# A nanobody against a Rhizobium head decoration protein

A tryptophan on a β-strand was the most distinctive residue of this site on the head decoration protein from Rhizobium. It followed a histidine, a proline and an isoleucine, and nearby loops supplied a further mix of nonpolar and charged side chains. All structures and binding outcomes described here came from computation, and none was measured.

Target sequence: MAEFVGAHVEMGIAVKAGGSELFHPIWSETIALGGTTTQEAAGAPTLKDITVAGTLVFRVRAQSAGPIFVAKGKTPDATKAVSTAPASARAHLLASEKRDFPAAVGDKITIVSAA

Starting nanobody: QVQLQESGGGLVQAGDSLRLSCTTSGSTSSIIYMGWFRQAPGEEREFGASINKYGYRFYADSVKGRFTISRDNAKNTVYLQMNSLKAEDTAVYYCAATRKYSYRNPEAFKYWGQGTQVTVSS

The two are predicted to dock like this:
Amino acid sequence: MAEFVGAHVEMGIAVKAGGSELFHPIWSETIALGGTTTQEAAGAPTLKDITVAGTLVFRVRAQSAGPIFVAKGKTPDATKAVSTAPASARAHLLASEKRDFPAAVGDKITIVSAA
Amino acid sequence: QVQLQESGGGLVQAGDSLRLSCTTSGSTSSIIYMGWFRQAPGEEREFGASINKYGYRFYADSVKGRFTISRDNAKNTVYLQMNSLKAEDTAVYYCAATRKYSYRNPEAFKYWGQGTQVTVSS
């Protein structure tokens, strides 16, 4: 089976319904290792003329080929280690892991291999 | 294949309202977003509004509160209600559609209408 390389990023809004969260995607983008999404986190959408209440979220699914580091922000950088610099905002995702991150309007996602 | 046909453009005065229509035909079941973009002379095509298959609507800041996008599935038609029009709204308005999860980037929209002129005089 051909392995998925990179990450699939969904940006959307998570809405509470009866104690559960439902995720509504706004945009999605598949990016390669070393890549950054071209799309930015959107603000809350309107439904029936009312701004939807919910949490803006990036949902990141890592490649099956191996682990990745993920960073978010206006100019995200997933290459920074924490050893000698301010703590990195990057997260470590295992191969095929899906993880949700809070999104601020205008943020992007970047990824690198964590091998 | 998807075909889009705009109608409803014209010349109006500042403060007036206008409603644009976009009728769709062809293979529409996989469309994720439909929307309206606009282009003034000498400028790039600019996002106005879009609606996804779930009914979620998105607006450029410049039109939020004045423009409303809506859809009538029985008529295969998407509408743009434009209220409180300003001279800055003068442009050719294009209806567009995409099968991608991309709500505002014109490069992701594969299907385009031919455009309808909206002119707002002061």

Residues are numbered sequentially along each chain, without an antibody numbering scheme. In the starting model, the binder's CDR1 and CDR3 met the target strand from H24 to S28, while CDR2 lay mainly against the target loop from P45 to D49. Each round made replacements in the reference, meaning the best design up to that point.

## The strand around target W27

In round 1, Y33R/Y101D scored far below the starting design. Binder Y33, in CDR1, had hydrogen-bonded to the backbone of target I26. Binder Y101, in CDR3, had rested on target P25 and W27 and made a backbone hydrogen bond with S28. The variant had no reliable pose. Charges probably suited this largely nonpolar stretch poorly, though either replacement could have been responsible.

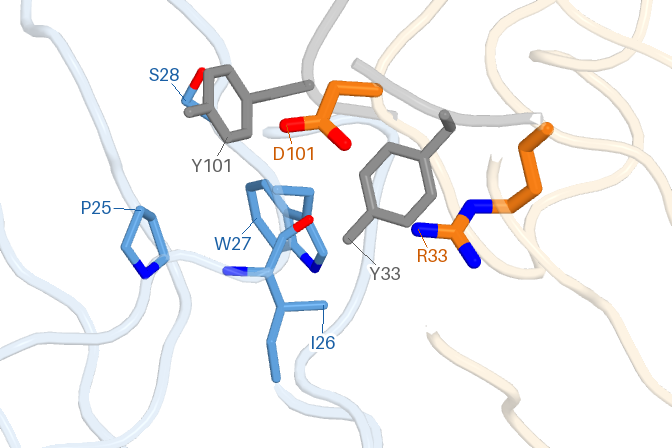
Y33R/Y101D beside target P25, I26, W27 and S28, with old side chains in gray, new ones in orange and target residues in blue. Only one of the repeated predictions is pictured each time, with dashes for its possible hydrogen bonds; the discussion ignores those that don't recur across predictions.

Y33V/F58G, in round 2, also ranked far worse and could not be placed with confidence. Valine had no hydroxyl to offer the backbone of target I26, and glycine removed the CDR2 ring that had covered target I26 and P45. The two losses could not be separated.

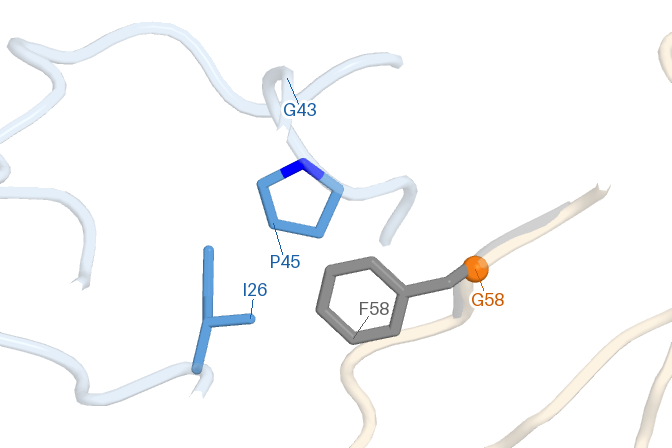
F58G laid onto the reference pose, near target I26, G43 and P45.

Predicted affinity decreased sharply with Y101L/Y103F in round 3. Binder Y103, also in CDR3, had lain against target I26, W27 and A42. Both new side chains were hydrophobic, yet no dependable pose emerged, suggesting that shape or a hydroxyl mattered here too.

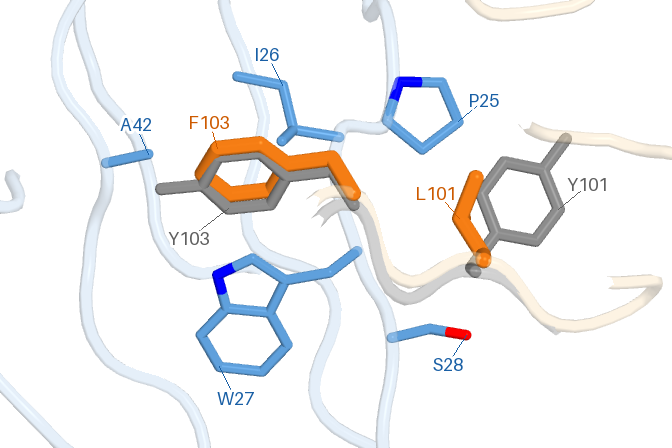
Y101L/Y103F with target P25, I26, W27, S28 and A42.

Round 4 introduced Y56F/Y101M, which was predicted to bind more tightly and became the reference. In CDR2, binder F56 kept the tyrosine's contacts with target H24, P45 and L47. Binder M101 retained the packing on target P25 and W27 and the backbone bond to S28, and now also packed against I26 and S28. Flexible methionine may have followed the strand more closely, while phenylalanine may have spared a hydroxyl from burial. Neither was tested alone.

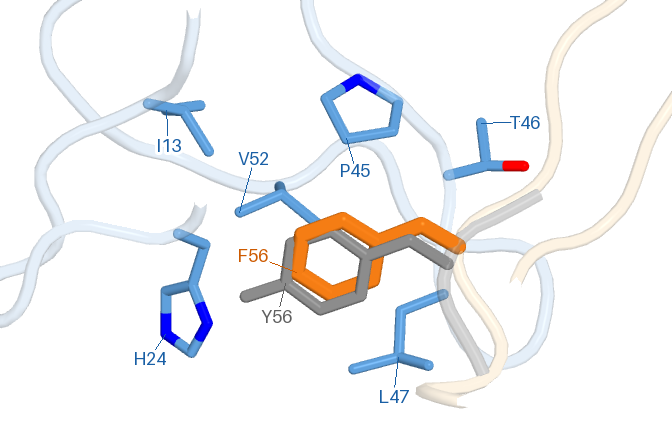
Y56F among target I13, H24, P45, L47 and V52.

## CDR2 and the loop from target P45 to D49

F56Y/Y103S scored far below the new reference in round 5, with no trustworthy pose. Tyrosine at binder position 56 had been accommodated in the starting design, so the likelier cause was serine, too small to cover target I26, W27 and A42 as Y103 had.

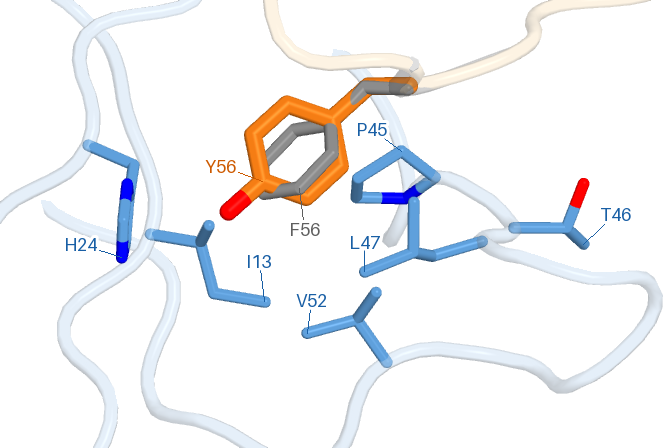
F56Y laid onto the reference pose, near target H24, P45 and L47.

In round 6, R57Y alone was predicted to destabilize the complex greatly. Binder R57 had formed a salt bridge with target D49 and a backbone hydrogen bond with T46. Tyrosine could not supply the positive charge, which may explain why the model found no convincing pose.

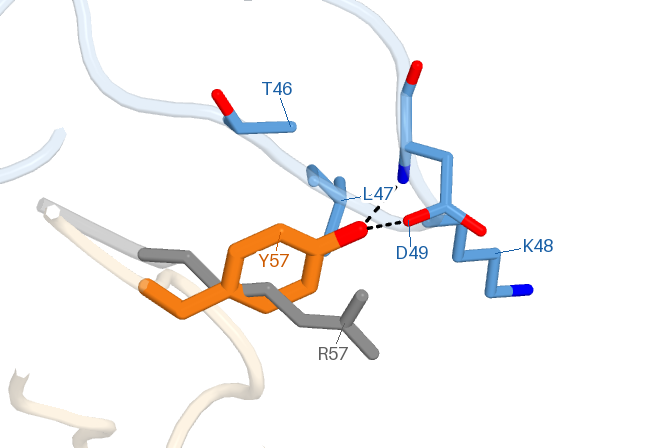
R57Y beside target T46, L47, K48 and D49.

Round 7 paired F58I/Y103L and ranked far worse. The two binder rings had both touched target I26, with F58 extending to P45 and Y103 to W27 and A42. Branched aliphatic side chains left the pose unresolved, perhaps because they could not reproduce those broad, flat faces.

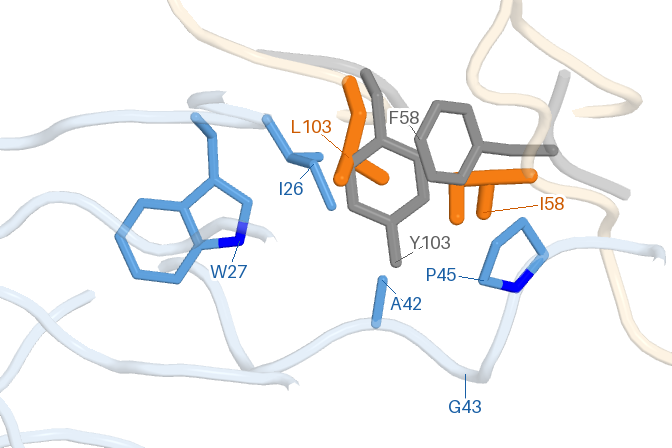
F58I/Y103L with target I26, W27, A42 and P45.

With Y54E in round 8, predicted affinity increased, and the replacement was carried forward. Binder Y54 had only grazed target L47 from the edge of CDR2, and glutamate just brushed H24 and L47. Such light contacts did not explain the gain, although a charged group may have suited a peripheral position better than a large ring.

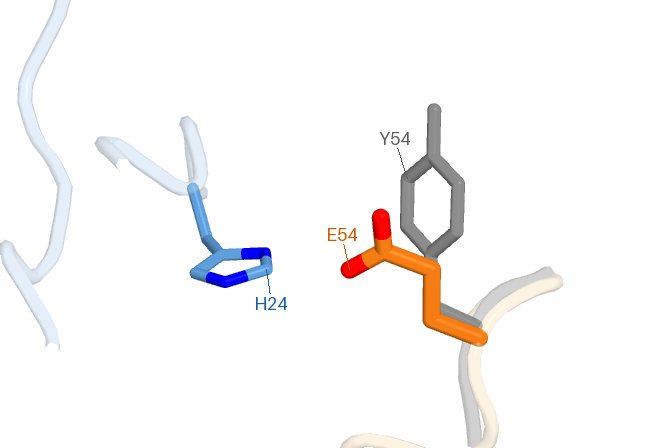
Y54E near target H24.

F56K was predicted to bind far more weakly in round 9. Phenylalanine had fitted against target H24, P45 and L47, whereas the lysine variant had no credible pose. Bringing a charge onto this mostly nonpolar patch was probably costly.

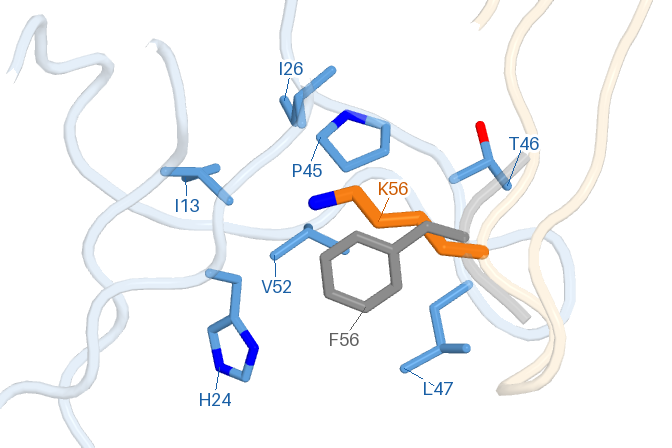
F56K laid onto the reference pose, near target I13, H24, P45 and L47.

Round 10, E54L/F58Y, scored below the reference. Binder L54 skimmed target H24 and L47 as glutamate had, and Y58 still covered target I26 and P45. The unchanged contacts showed neither why the score fell nor which replacement lowered it.

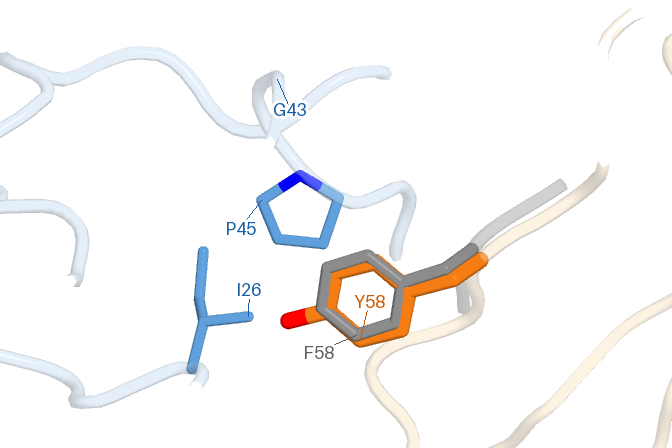
F58Y against target I26, G43 and P45.

## Target Q39 and the neighboring contacts

Predicted affinity decreased with S102R in round 11. Binder S102, in CDR3, had hydrogen-bonded to target Q39, and arginine merely leaned against that residue. The longer side chain apparently could not present a polar group where the serine hydroxyl had been.

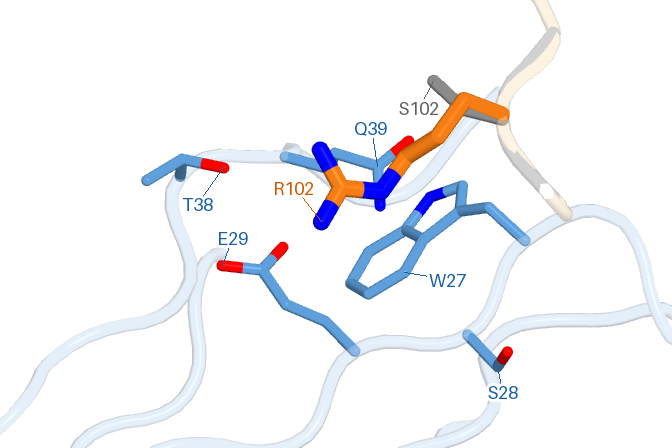
S102R near target W27, S28, E29, T38 and Q39.

F58R/S102E ranked far worse in round 12, and its placement on the target was uncertain. It exchanged the ring over target I26 and P45 for one charged side chain, and the small partner of target Q39 for another. Either could have upset the fit.

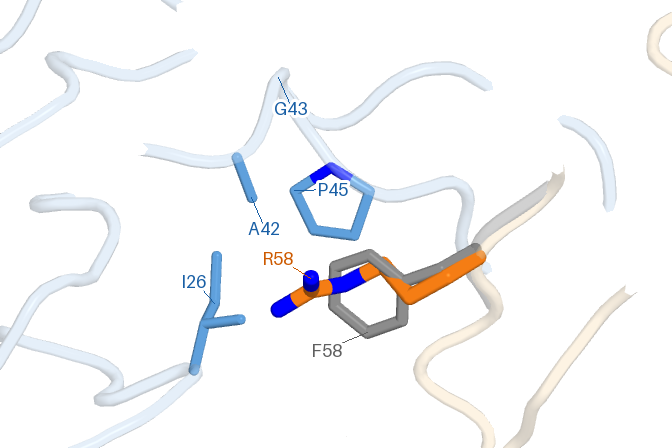
F58R laid onto the reference pose, near target I26, A42, G43 and P45.

In round 13, R57I/S102N was predicted to bind more weakly. Binder I57 made no consistent target contact, giving up the salt bridge to D49 and both the backbone bond and packing with T46. Binder N102 touched target Q39 without the hydrogen bond.

Other contacts shifted too. Binder F56 gained target I13 and I26, and F58 moved from P45 to A42, while binder M101 lost its packing on target S28 and Y103 lost I26. The polar contacts may therefore have helped hold the nonpolar ones in register.

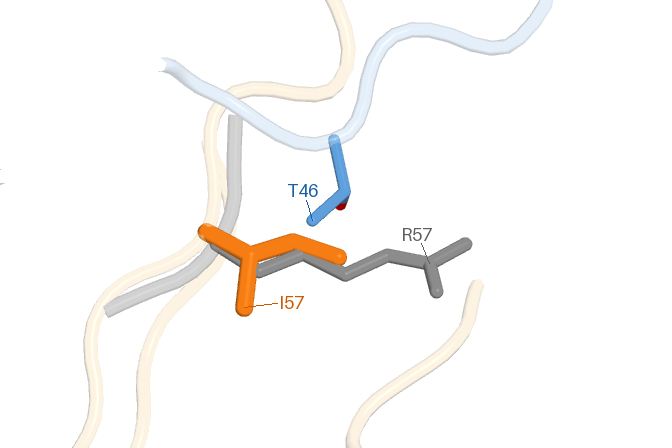
R57I near target T46, with the reference binder laid onto the new pose.

Round 14 tried S102P, which scored far below the reference and gave no reliable pose. Proline removed the hydroxyl that had bonded to target Q39. It may also have distorted CDR3 right beside the backbone bond between binder M101 and target S28.

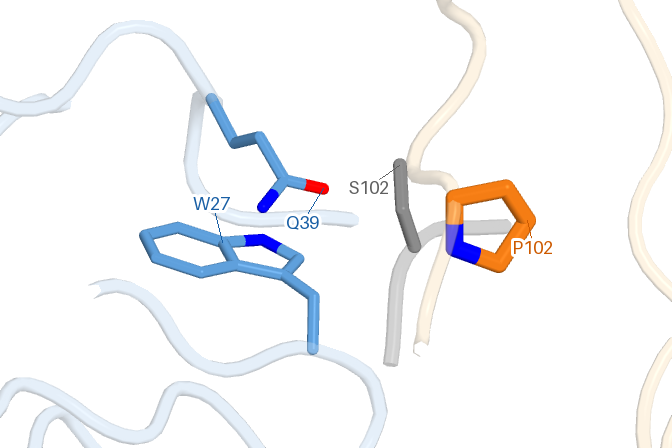
S102P laid onto the reference pose, near target W27 and Q39.

## The surface around target I26

F58R/M101W, in round 15, was predicted to destabilize the complex substantially. Binder R58 still lay on target P45 and formed a hydrogen bond to the backbone of G43. Binder W101 kept target P25, W27 and S28, including the backbone bond. However, both positions lost contact with target I26, and the new hydrogen bond seemingly did not make up for that.

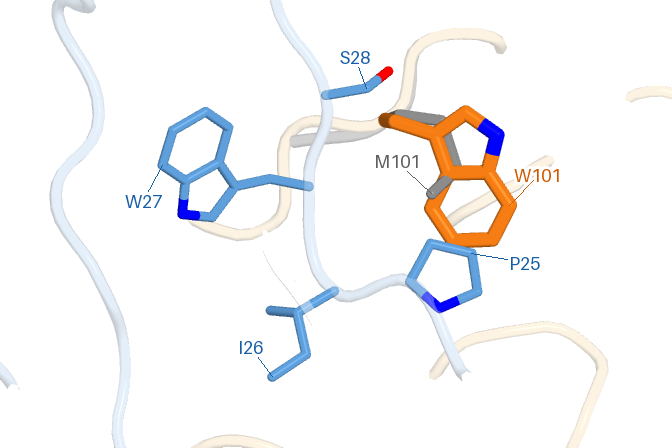
M101W along target P25, I26, W27 and S28.

On its own, F58Y ranked worse in round 16, although the ring still sat on target I26 and P45. The added hydroxyl may have been crowded or left without a partner. This replacement could thus have accounted for the decline in round 10, leaving the effect of E54L unclear.

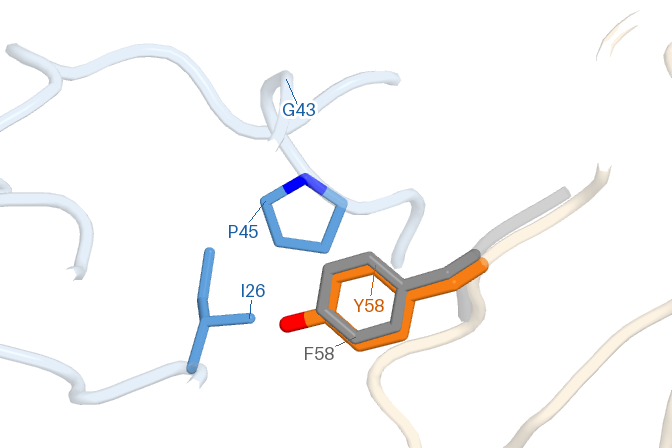
F58Y beside target I26, G43 and P45.

Predicted affinity decreased steeply with Y103F in round 17. Binder F103 touched the same target residues as the tyrosine, I26, W27 and A42, so the contacts offered no explanation. The hydroxyl may have supported the conformation of CDR3. Its loss might also have contributed to the outcome of round 3.

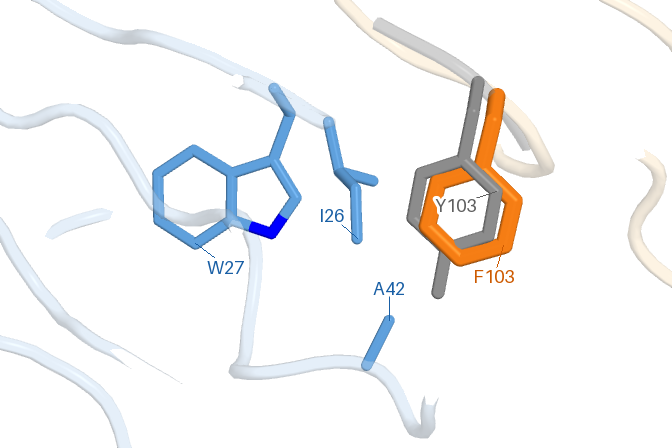
Y103F against target I26, W27 and A42.

Round 18, Y33G/R57I, scored far below the reference, and the model could not settle on a pose. Glycine removed the side chain that bonded to the backbone of target I26, while isoleucine removed the charge facing target D49. The variant with R57I in round 13 had kept a pose, hinting that Y33 mattered, though the accompanying replacements differed.

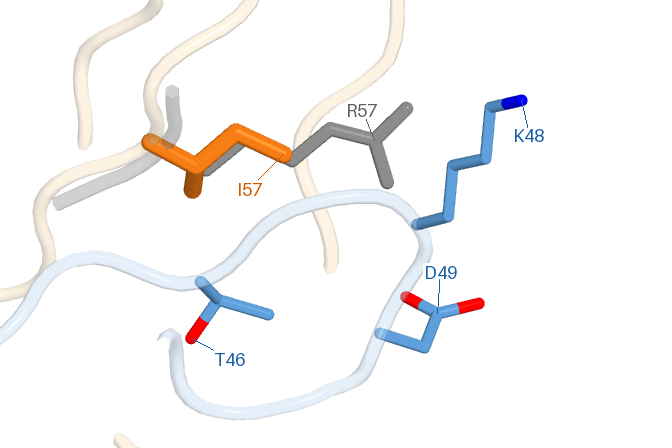
R57I laid onto the reference pose, near target T46, K48 and D49.

## The whole interface

The best design was the reference from round 8, carrying Y54E/Y56F/Y101M. It ranked far better than the starting nanobody, and its modelled interface was of moderate confidence.

Final nanobody: QVQLQESGGGLVQAGDSLRLSCTTSGSTSSIIYMGWFRQAPGEEREFGASINKEGFRFYADSVKGRFTISRDNAKNTVYLQMNSLKAEDTAVYYCAATRKMSYRNPEAFKYWGQGTQVTVSS

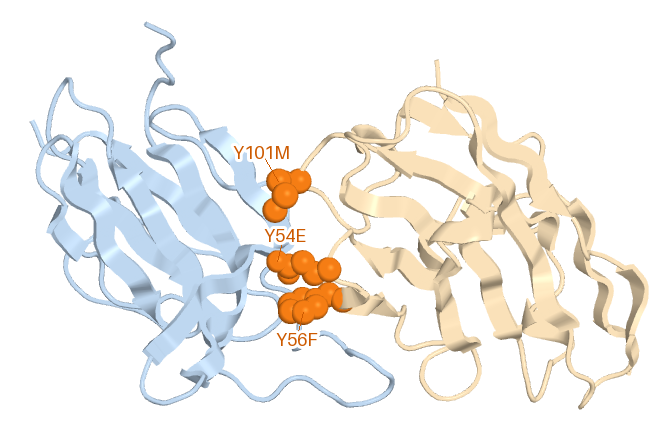
The final complex, with the target in pale blue, the binder in pale orange and side chains that differ from the start as orange spheres.

The predictions favored close nonpolar coverage of the target strand and adjacent loop. That meant binder F56 on target H24, P45 and L47, F58 on I26 and P45, and Y103 on I26, W27 and A42. Binder M101 lay along target P25 to S28, although its benefit was seen only together with F56. The rings were not interchangeable: phenylalanine was preferred at binder position 58 and tyrosine at 103.

Around that core, the predictions favored binder R57 for its charge opposite target D49, and a small hydroxyl at 102 for target Q39. They also supported keeping binder Y33 at the backbone of target I26, though it was never changed alone. Glutamate was preferred to tyrosine at the lightly engaged binder position 54. The changes they argued against were charges on the nonpolar patches, smaller side chains in place of the core rings at 58 and 103, loss of the arginine at 57, and a long side chain or proline at 102.